The target was dihydrodipicolinate reductase from Paracoccaceae. Its site spanned a set of strands and adjoining loops, where leucines, a methionine and aromatic rings lay alongside several arginines and glutamates.

Target sequence: MITAIFLSLMATSAAAQETLIKRSDFLSAVATNILEIRLLSLQLKVLDSGEITGKAFGRGVTGSWEWTDGFFCRSMTWGDRELEYNCQQVKKDGASLIFTSDKGTGRSATFYLRPETQ

The starting binder was an antibody Fv: VH: QVQLVQSGAEVKKPGSSVKVSCKASGYTFTTHLISWVRQAPGQGLEYLGIINPNRGYTNYNEKFKGRVTITADKSTSTAYMELSSLRSEDTAVYYCARLVFFPFSPGALLDVWGQGTMVTVSS VL: DVVMTQSPLSLPVTLGQPASISCRSSQSLRFLNFFDALYWFQQRPGQSPRRLIYEASNRDSGVPDRFSGSGSGTDFTLKISRVEAEDVGVYYCMQSQEFPLTFGQGTKLEIK

A model of the two together, with the target as the first chain:
Amino acid sequence: MITAIFLSLMATSAAAQETLIKRSDFLSAVATNILEIRLLSLQLKVLDSGEITGKAFGRGVTGSWEWTDGFFCRSMTWGDRELEYNCQQVKKDGASLIFTSDKGTGRSATFYLRPETQ
Amino acid sequence: QVQLVQSGAEVKKPGSSVKVSCKASGYTFTTHLISWVRQAPGQGLEYLGIINPNRGYTNYNEKFKGRVTITADKSTSTAYMELSSLRSEDTAVYYCARLVFFPFSPGALLDVWGQGTMVTVSS
Amino acid sequence: DVVMTQSPLSLPVTLGQPASISCRSSQSLRFLNFFDALYWFQQRPGQSPRRLIYEASNRDSGVPDRFSGSGSGTDFTLKISRVEAEDVGVYYCMQSQEFPLTFGQGTKLEIK
Repeated sequence: MITAIFLSLMATSAAAQETLIKRSDFLSAVATNILEIRLLSLQLKVLDSGEITGKAFGRGVTGSWEWTDGFFCRSMTWGDRELEYNCQQVKKDGASLIFTSDKGTGRSATFYLRPETQ
Repeated sequence: QVQLVQSGAEVKKPGSSVKVSCKASGYTFTTHLISWVRQAPGQGLEYLGIINPNRGYTNYNEKFKGRVTITADKSTSTAYMELSSLRSEDTAVYYCARLVFFPFSPGALLDVWGQGTMVTVSS
Repeated sequence: DVVMTQSPLSLPVTLGQPASISCRSSQSLRFLNFFDALYWFQQRPGQSPRRLIYEASNRDSGVPDRFSGSGSGTDFTLKISRVEAEDVGVYYCMQSQEFPLTFGQGTKLEIK
């Protein structure tokens, strides 16, 4: 028999990292936050409009995104270099989002969710 | 005329620490990361770690189990690598190299290297 | 960690003849279906490493056109079309797909 306390701990552990399937859940995570990788001086803003804006090492980042079949699908440019359309699995882990390319089979990048007022 | 100039050779006893400097010139120091790579005599290249000089964020090779500390001083455009608890197997030439690393396009990755600093660890 | 395997490790070559160095990675270096995160360095005797090739196939400024890089995914090649005396040294491939950055073992090119 699992006690109420033990069940609560198990439920908390199970929700520590969550794969985002719905567009609305993804937007709730990014709406008031800047996506940041501090080691790389990289800051991105993902807008409800389908736009991506930001900067990395003083060069502009622009792009577009859509949510398709539970994936974050995007195209981006950094300065004059283009990054091809790729669909990514998104997981939320506390104050971070983990993007895994090629629908979850590729390389991952972890972004810290920094409130826009910071 | 981008240049990285390192401090001079050092001879150290096992168990001590060494701190190697890397002075950058010819570019804006905070626009690139600084990486540290070593080469034991007759051996290949080995990554130690990297620093973003702007805020001091770092990434370290876990092989060194926290023995390596990388810092940067923006006011002097100088990066430092300190290796502690020295062993004879740490005898190597230590290089700094600059890079821009972006997950989507790594740019000027290790495009300029310092001249190297020989560190000899002998009992 | 991504393992980088070079072959051959020793490459004696006659002056004026071609040379070819292979580099394989334990996982794909194809970054976002856009480019390969693979780099070639030359280290002449007594000198610091020098980048020759970035993103698998792009020659760095000042690198002679007898050097070329090719390949994608997990298999890469550095070629020297006509070896010159100044090409003596050790050649390294490196990946930047993930941390830690990792190098191949090196290929020592020497004139026979």

Numbering runs sequentially along each chain, with no antibody scheme. Binder residues are marked heavy or light, and all others belong to the target. Every structure and outcome here was computed, and none was confirmed by experiment.

The first variant changed heavy histidine 32 to methionine and heavy isoleucine 50 to tyrosine. The histidine had grazed the target's Phe57, and the isoleucine had rested against Leu39. The pair was expected to weaken binding, so the start remained the working design. No reliable pose emerged, leaving no contacts to explain the loss.

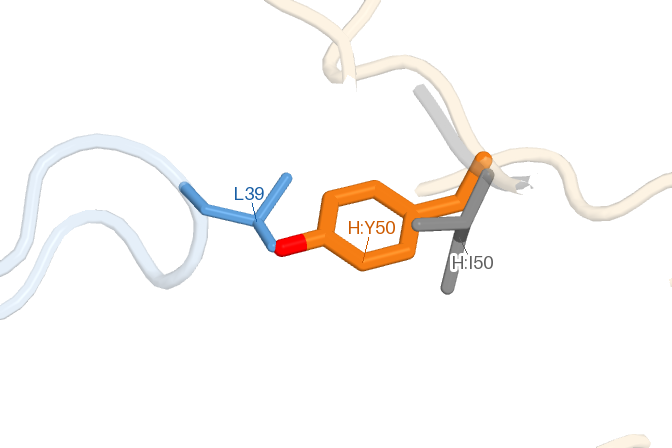
Heavy isoleucine 50 to tyrosine beside Leu39, laid onto the earlier pose, with the old side chain gray, the new one orange and the target's residues blue. Only one of the repeated predictions is pictured each time, with dashes for its possible hydrogen bonds; the discussion ignores those that don't recur across predictions.

Next, heavy phenylalanine 101 to leucine and heavy phenylalanine 104 to isoleucine replaced two rings, the former touching Leu40 and the latter Met76 and Leu83. Together they left predicted binding about unchanged and were not kept. In a shifted pose, heavy Leu101 still met Leu40, while heavy Ile104 lay against Ala56, Arg59 and Trp78. One set of greasy contacts may simply have substituted for another.

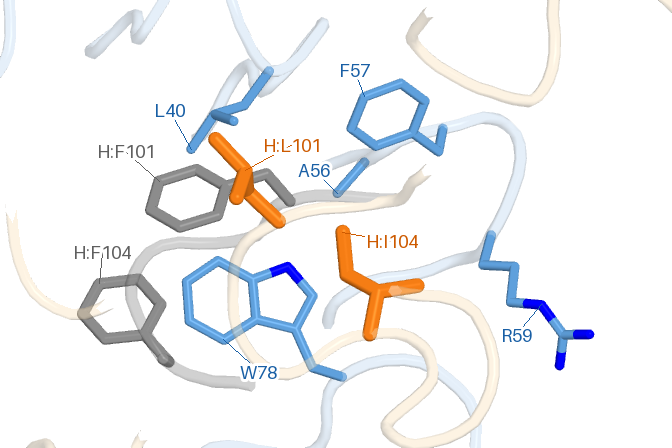
Heavy phenylalanine 104 to isoleucine and phenylalanine 101 to leucine near Leu40, Ala56, Arg59 and Trp78, with the old binder laid onto the new pose.

Light glutamine 97 to valine altered a residue that leaned on Arg107 and hydrogen-bonded to it through the backbone. Predicted binding went up, and this became the working design. The valine stayed against Arg107, but the pose moved and the backbone of light Ser28 now supplied a hydrogen bond to that arginine. The shorter, nonpolar side chain may have let the light chain settle more comfortably there.

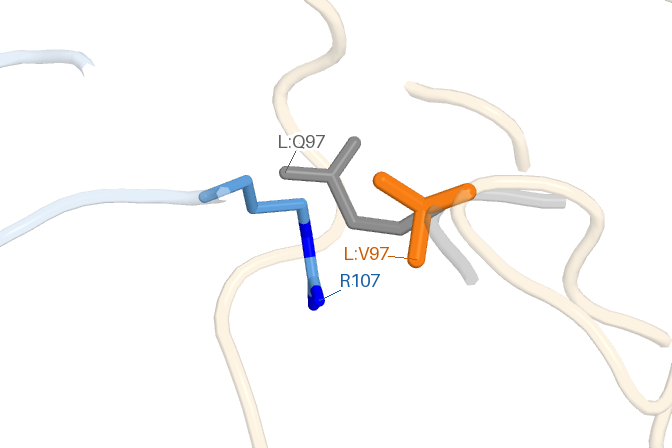
Light glutamine 97 to valine beside Arg107.

Light glutamate 55 to serine came with light glutamate 98 to tyrosine. These acids had formed salt bridges with Arg81 and Arg107, respectively. With both mutations, modelled affinity fell, and neither was retained. The pose shifted, the serine found no stable partner, and the tyrosine lay against Leu7 and Arg107. That packing probably could not repay the loss of two charge pairs, though their separate costs were unknown.

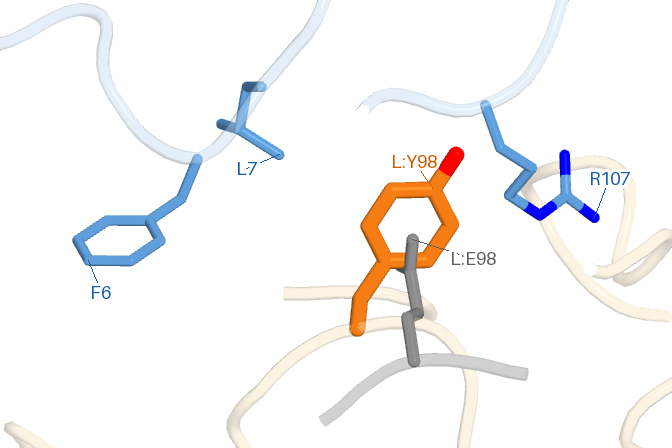
Light glutamate 98 to tyrosine with Phe6, Leu7 and Arg107.

Another variant combined heavy tyrosine 57 to aspartate with light leucine 32 to serine. The tyrosine had covered Arg38 and Leu39, and the leucine had touched Leu83. Incorporating both was predicted to boost affinity, and they joined the working design. Heavy Asp57 kept both neighbours and added a salt bridge to Arg38, while light Ser32 only brushed Glu84. As the pose adjusted, heavy Asn54 hydrogen-bonded to Ser41, and heavy Arg55 paired with Glu36 but also approached the like-charged Arg38. An acid plausibly suited this positive neighbourhood, although the serine could have contributed too.

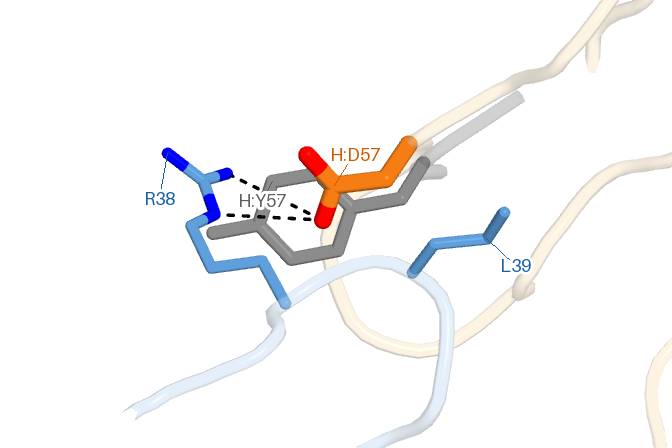
Heavy tyrosine 57 to aspartate beside Arg38 and Leu39.

Heavy valine 100 to isoleucine and heavy glycine 107 to alanine each added one carbon. The valine had sat against Phe57 and Trp78, while the glycine had scarcely reached Trp78. The mutations were expected to improve binding, and both were carried forward. Their own partners stayed the same, but heavy Phe102 gained Met76, and heavy Phe104 left Met76 and picked up Gln88 and Ser101. The extra bulk may have reseated the third heavy loop, with neither mutation separately creditable.

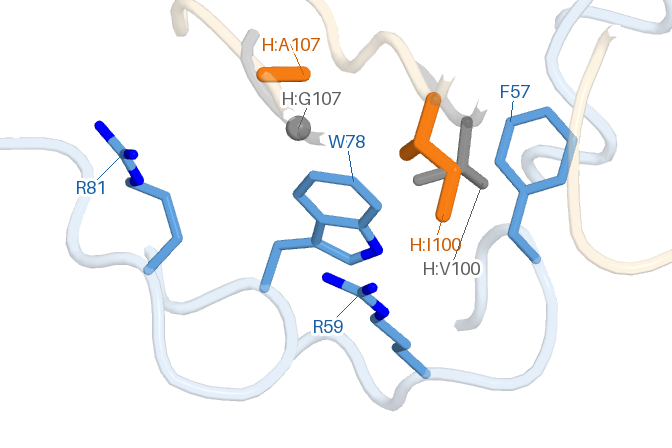
Heavy valine 100 to isoleucine and glycine 107 to alanine among Phe57, Arg59, Trp78 and Arg81.

Heavy aspartate 57 to tyrosine and heavy isoleucine 100 to valine restored two starting residues. The aspartate had engaged Arg38 and Leu39, and the isoleucine Phe57 and Trp78. This greatly weakened predicted binding, and the working design stood. Both positions kept their neighbours, but the Arg38 salt bridge vanished and heavy Phe102 lost Met76. Since light Ser32 and heavy Ala107 were still present, the charge, the larger branched side chain or both appeared to matter in their own right.

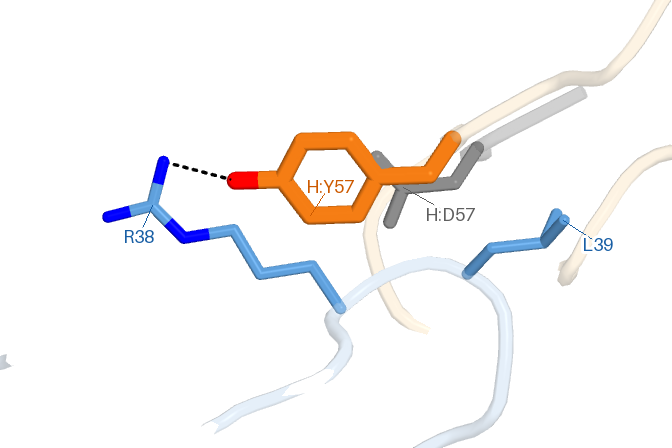
Heavy aspartate 57 to tyrosine beside Arg38 and Leu39.

Heavy serine 105 to proline was paired with light phenylalanine 34 to histidine, at positions touching Leu83 and Glu84, respectively. Computed binding went down, and the pair was dropped. The proline still met Leu83, but the histidine hardly reached Glu84. Heavy Ile100 lost Phe57, and heavy Phe102 lost Val61 and Met76. Proline restricts the backbone and may have disturbed the loop's fit, though the histidine could share the blame.

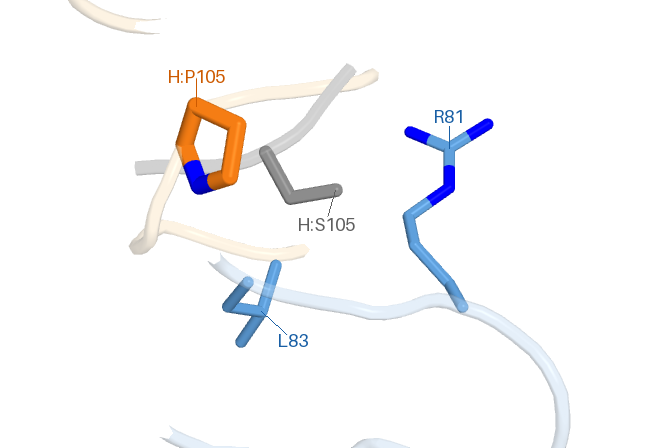
Heavy serine 105 to proline near Arg81 and Leu83.

Heavy threonine 31 to aspartate changed a residue that only skimmed Phe57. With this mutation, predicted affinity fell, so the threonine stayed. The aspartate made equally little contact, yet heavy Ile100 lost Phe57 and heavy Phe102 lost Met76. A charge that prefers water may have been unwelcome at the rim of an aromatic patch.

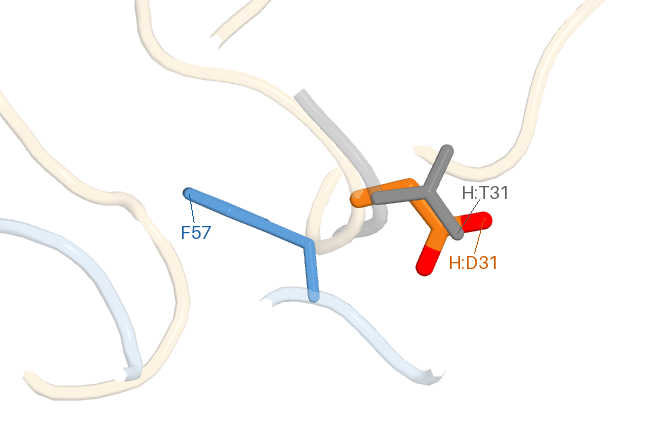
Heavy threonine 31 to aspartate beside Phe57.

Then came heavy threonine 30 to serine with heavy phenylalanine 102 to leucine. The threonine had grazed Phe57, and the ring had nestled among Leu42, Ala56, Val61, Met76, Trp78 and Leu83. Incorporating the pair was predicted to reduce affinity, and it was set aside. In the altered pose, heavy Leu102 merely brushed Leu40, heavy Ile100 lost Trp78, and heavy Pro103 left Leu40 and Leu42. Leucine probably could not fill the ring's hollow, although the serine was not tested apart.

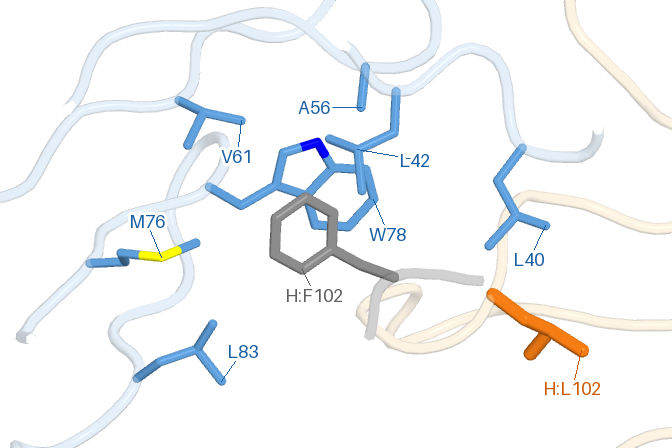
Heavy phenylalanine 102 to leucine among Leu40, Leu42, Ala56, Val61, Met76, Trp78 and Leu83.

Heavy aspartate 57 to tryptophan accompanied heavy proline 106 to arginine. The aspartate had bridged to Arg38 and touched Leu39, while the proline had just reached Arg81. The variant was expected to weaken binding sharply and was not adopted. It could not be placed on the target with confidence, so any explanation was conjecture: a bulky ring had replaced a paired charge, and a new arginine might have repelled Arg81.

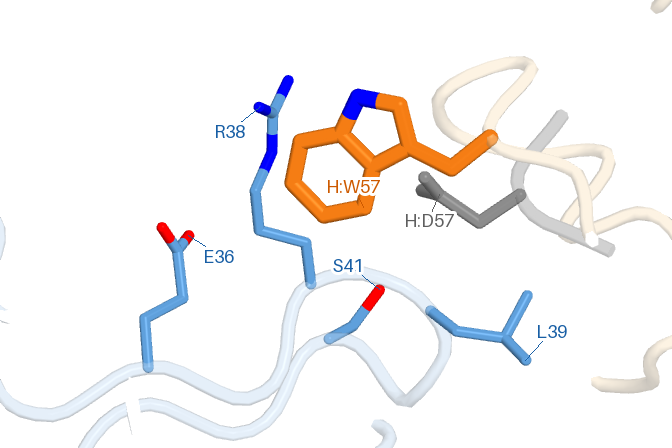
Heavy aspartate 57 to tryptophan with Glu36, Arg38, Leu39 and Ser41.

Heavy phenylalanine 102 to isoleucine was combined with heavy phenylalanine 104 to lysine. The first ring had occupied the hollow by Met76 and Trp78, and the second had lain against Gln88, Phe99, Ser101, Ser108 and Ala109. The mutations weakened modelled binding and were discarded. The pose changed, putting the isoleucine against Phe57 and Trp78, while the lysine bridged to Asp80 but pressed against the positive Arg59. Again, a smaller aliphatic residue at heavy position 102 seemed unable to hold the ring's place, though the lysine may also have moved the loop.

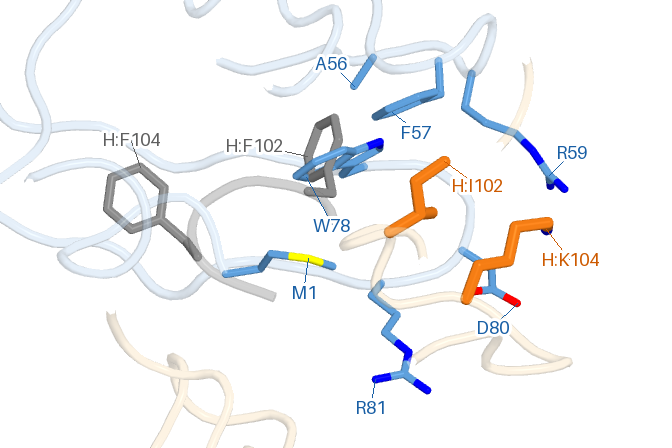
Heavy phenylalanine 104 to lysine and phenylalanine 102 to isoleucine near Phe57, Arg59, Trp78 and Asp80, with the old binder laid onto the new pose.

Heavy arginine 55 to threonine came with light glutamate 55 to leucine. The arginine had paired with Glu36 while lying against Arg38, and the glutamate had paired with Arg81. With these mutations, predicted affinity fell steeply, and the working design was retained. The threonine hydrogen-bonded with Arg38, but the leucine had no lasting contact, and the shifted pose drew heavy Phe102 off Leu42 and Ala56. Losing two salt bridges probably outweighed any relief from separating the arginines.

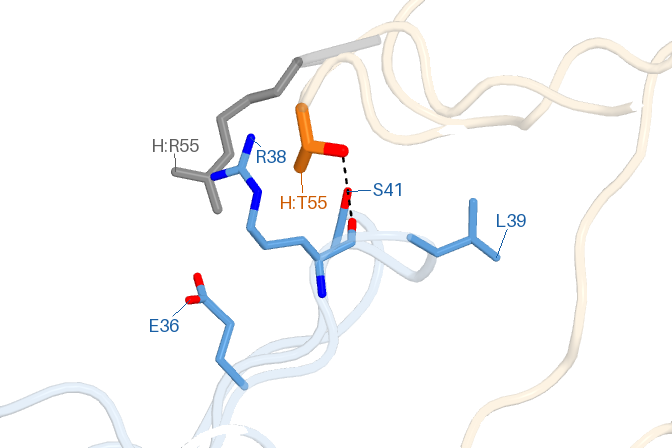
Heavy arginine 55 to threonine with Glu36, Arg38, Leu39 and Ser41.

Heavy aspartate 57 to serine and heavy isoleucine 100 to leucine revisited the residues facing Arg38 and Leu39, and Phe57 and Trp78, respectively. Predicted binding dropped a long way, and neither was kept. The serine touched only Leu39. The leucine retained both aromatic partners, but heavy Phe102 lost Met76 and heavy Asn54 lost its bond to Ser41. The missing charge was a likely cause, perhaps compounded by leucine's different branching.

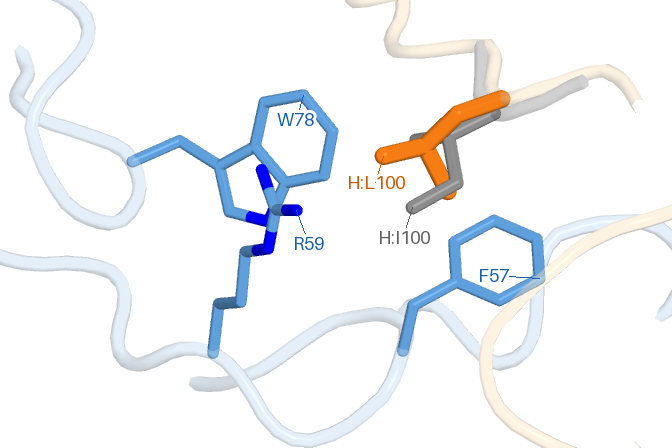
Heavy isoleucine 100 to leucine near Phe57, Arg59 and Trp78.

The best design overall carried light glutamine 97 to valine, light leucine 32 to serine, heavy tyrosine 57 to aspartate, heavy valine 100 to isoleucine and heavy glycine 107 to alanine. It was predicted to bind far better than the start, with moderate confidence in its modelled interface.

Its sequence: VH: QVQLVQSGAEVKKPGSSVKVSCKASGYTFTTHLISWVRQAPGQGLEYLGIINPNRGDTNYNEKFKGRVTITADKSTSTAYMELSSLRSEDTAVYYCARLIFFPFSPAALLDVWGQGTMVTVSS VL: DVVMTQSPLSLPVTLGQPASISCRSSQSLRFSNFFDALYWFQQRPGQSPRRLIYEASNRDSGVPDRFSGSGSGTDFTLKISRVEAEDVGVYYCMQSVEFPLTFGQGTKLEIK

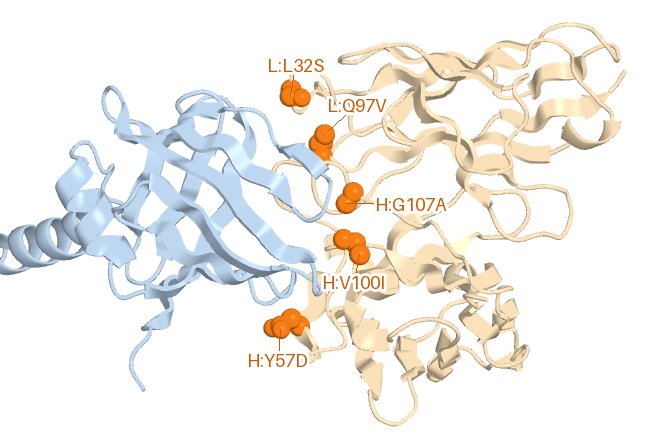
The whole final complex, with the target pale blue, the binder pale orange and the side chains that differ from the start as orange spheres.

Against this target, the predictions favored a hydrophobic third heavy loop: isoleucine at heavy 100 against Phe57 and Trp78, accompanied by alanine at heavy 107, and phenylalanine at heavy 102 in the hollow around Leu42, Met76 and Trp78. Heavy 101 and 104 accepted other nonpolar side chains, at least in the starting design. Around that core, the favored residues were complementary charges, with heavy Asp57 facing Arg38, heavy Arg55 facing Glu36 and light Glu55 facing Arg81, plus a compact valine at light 97 against Arg107.

The predictions argued against removing those charge pairs, shrinking the ring at heavy 102, placing proline at heavy 105 or putting an acid at heavy 31 beside Phe57. Only the mutations at light 97 and heavy 31 were tested alone, so the other preferences were inferred from paired changes.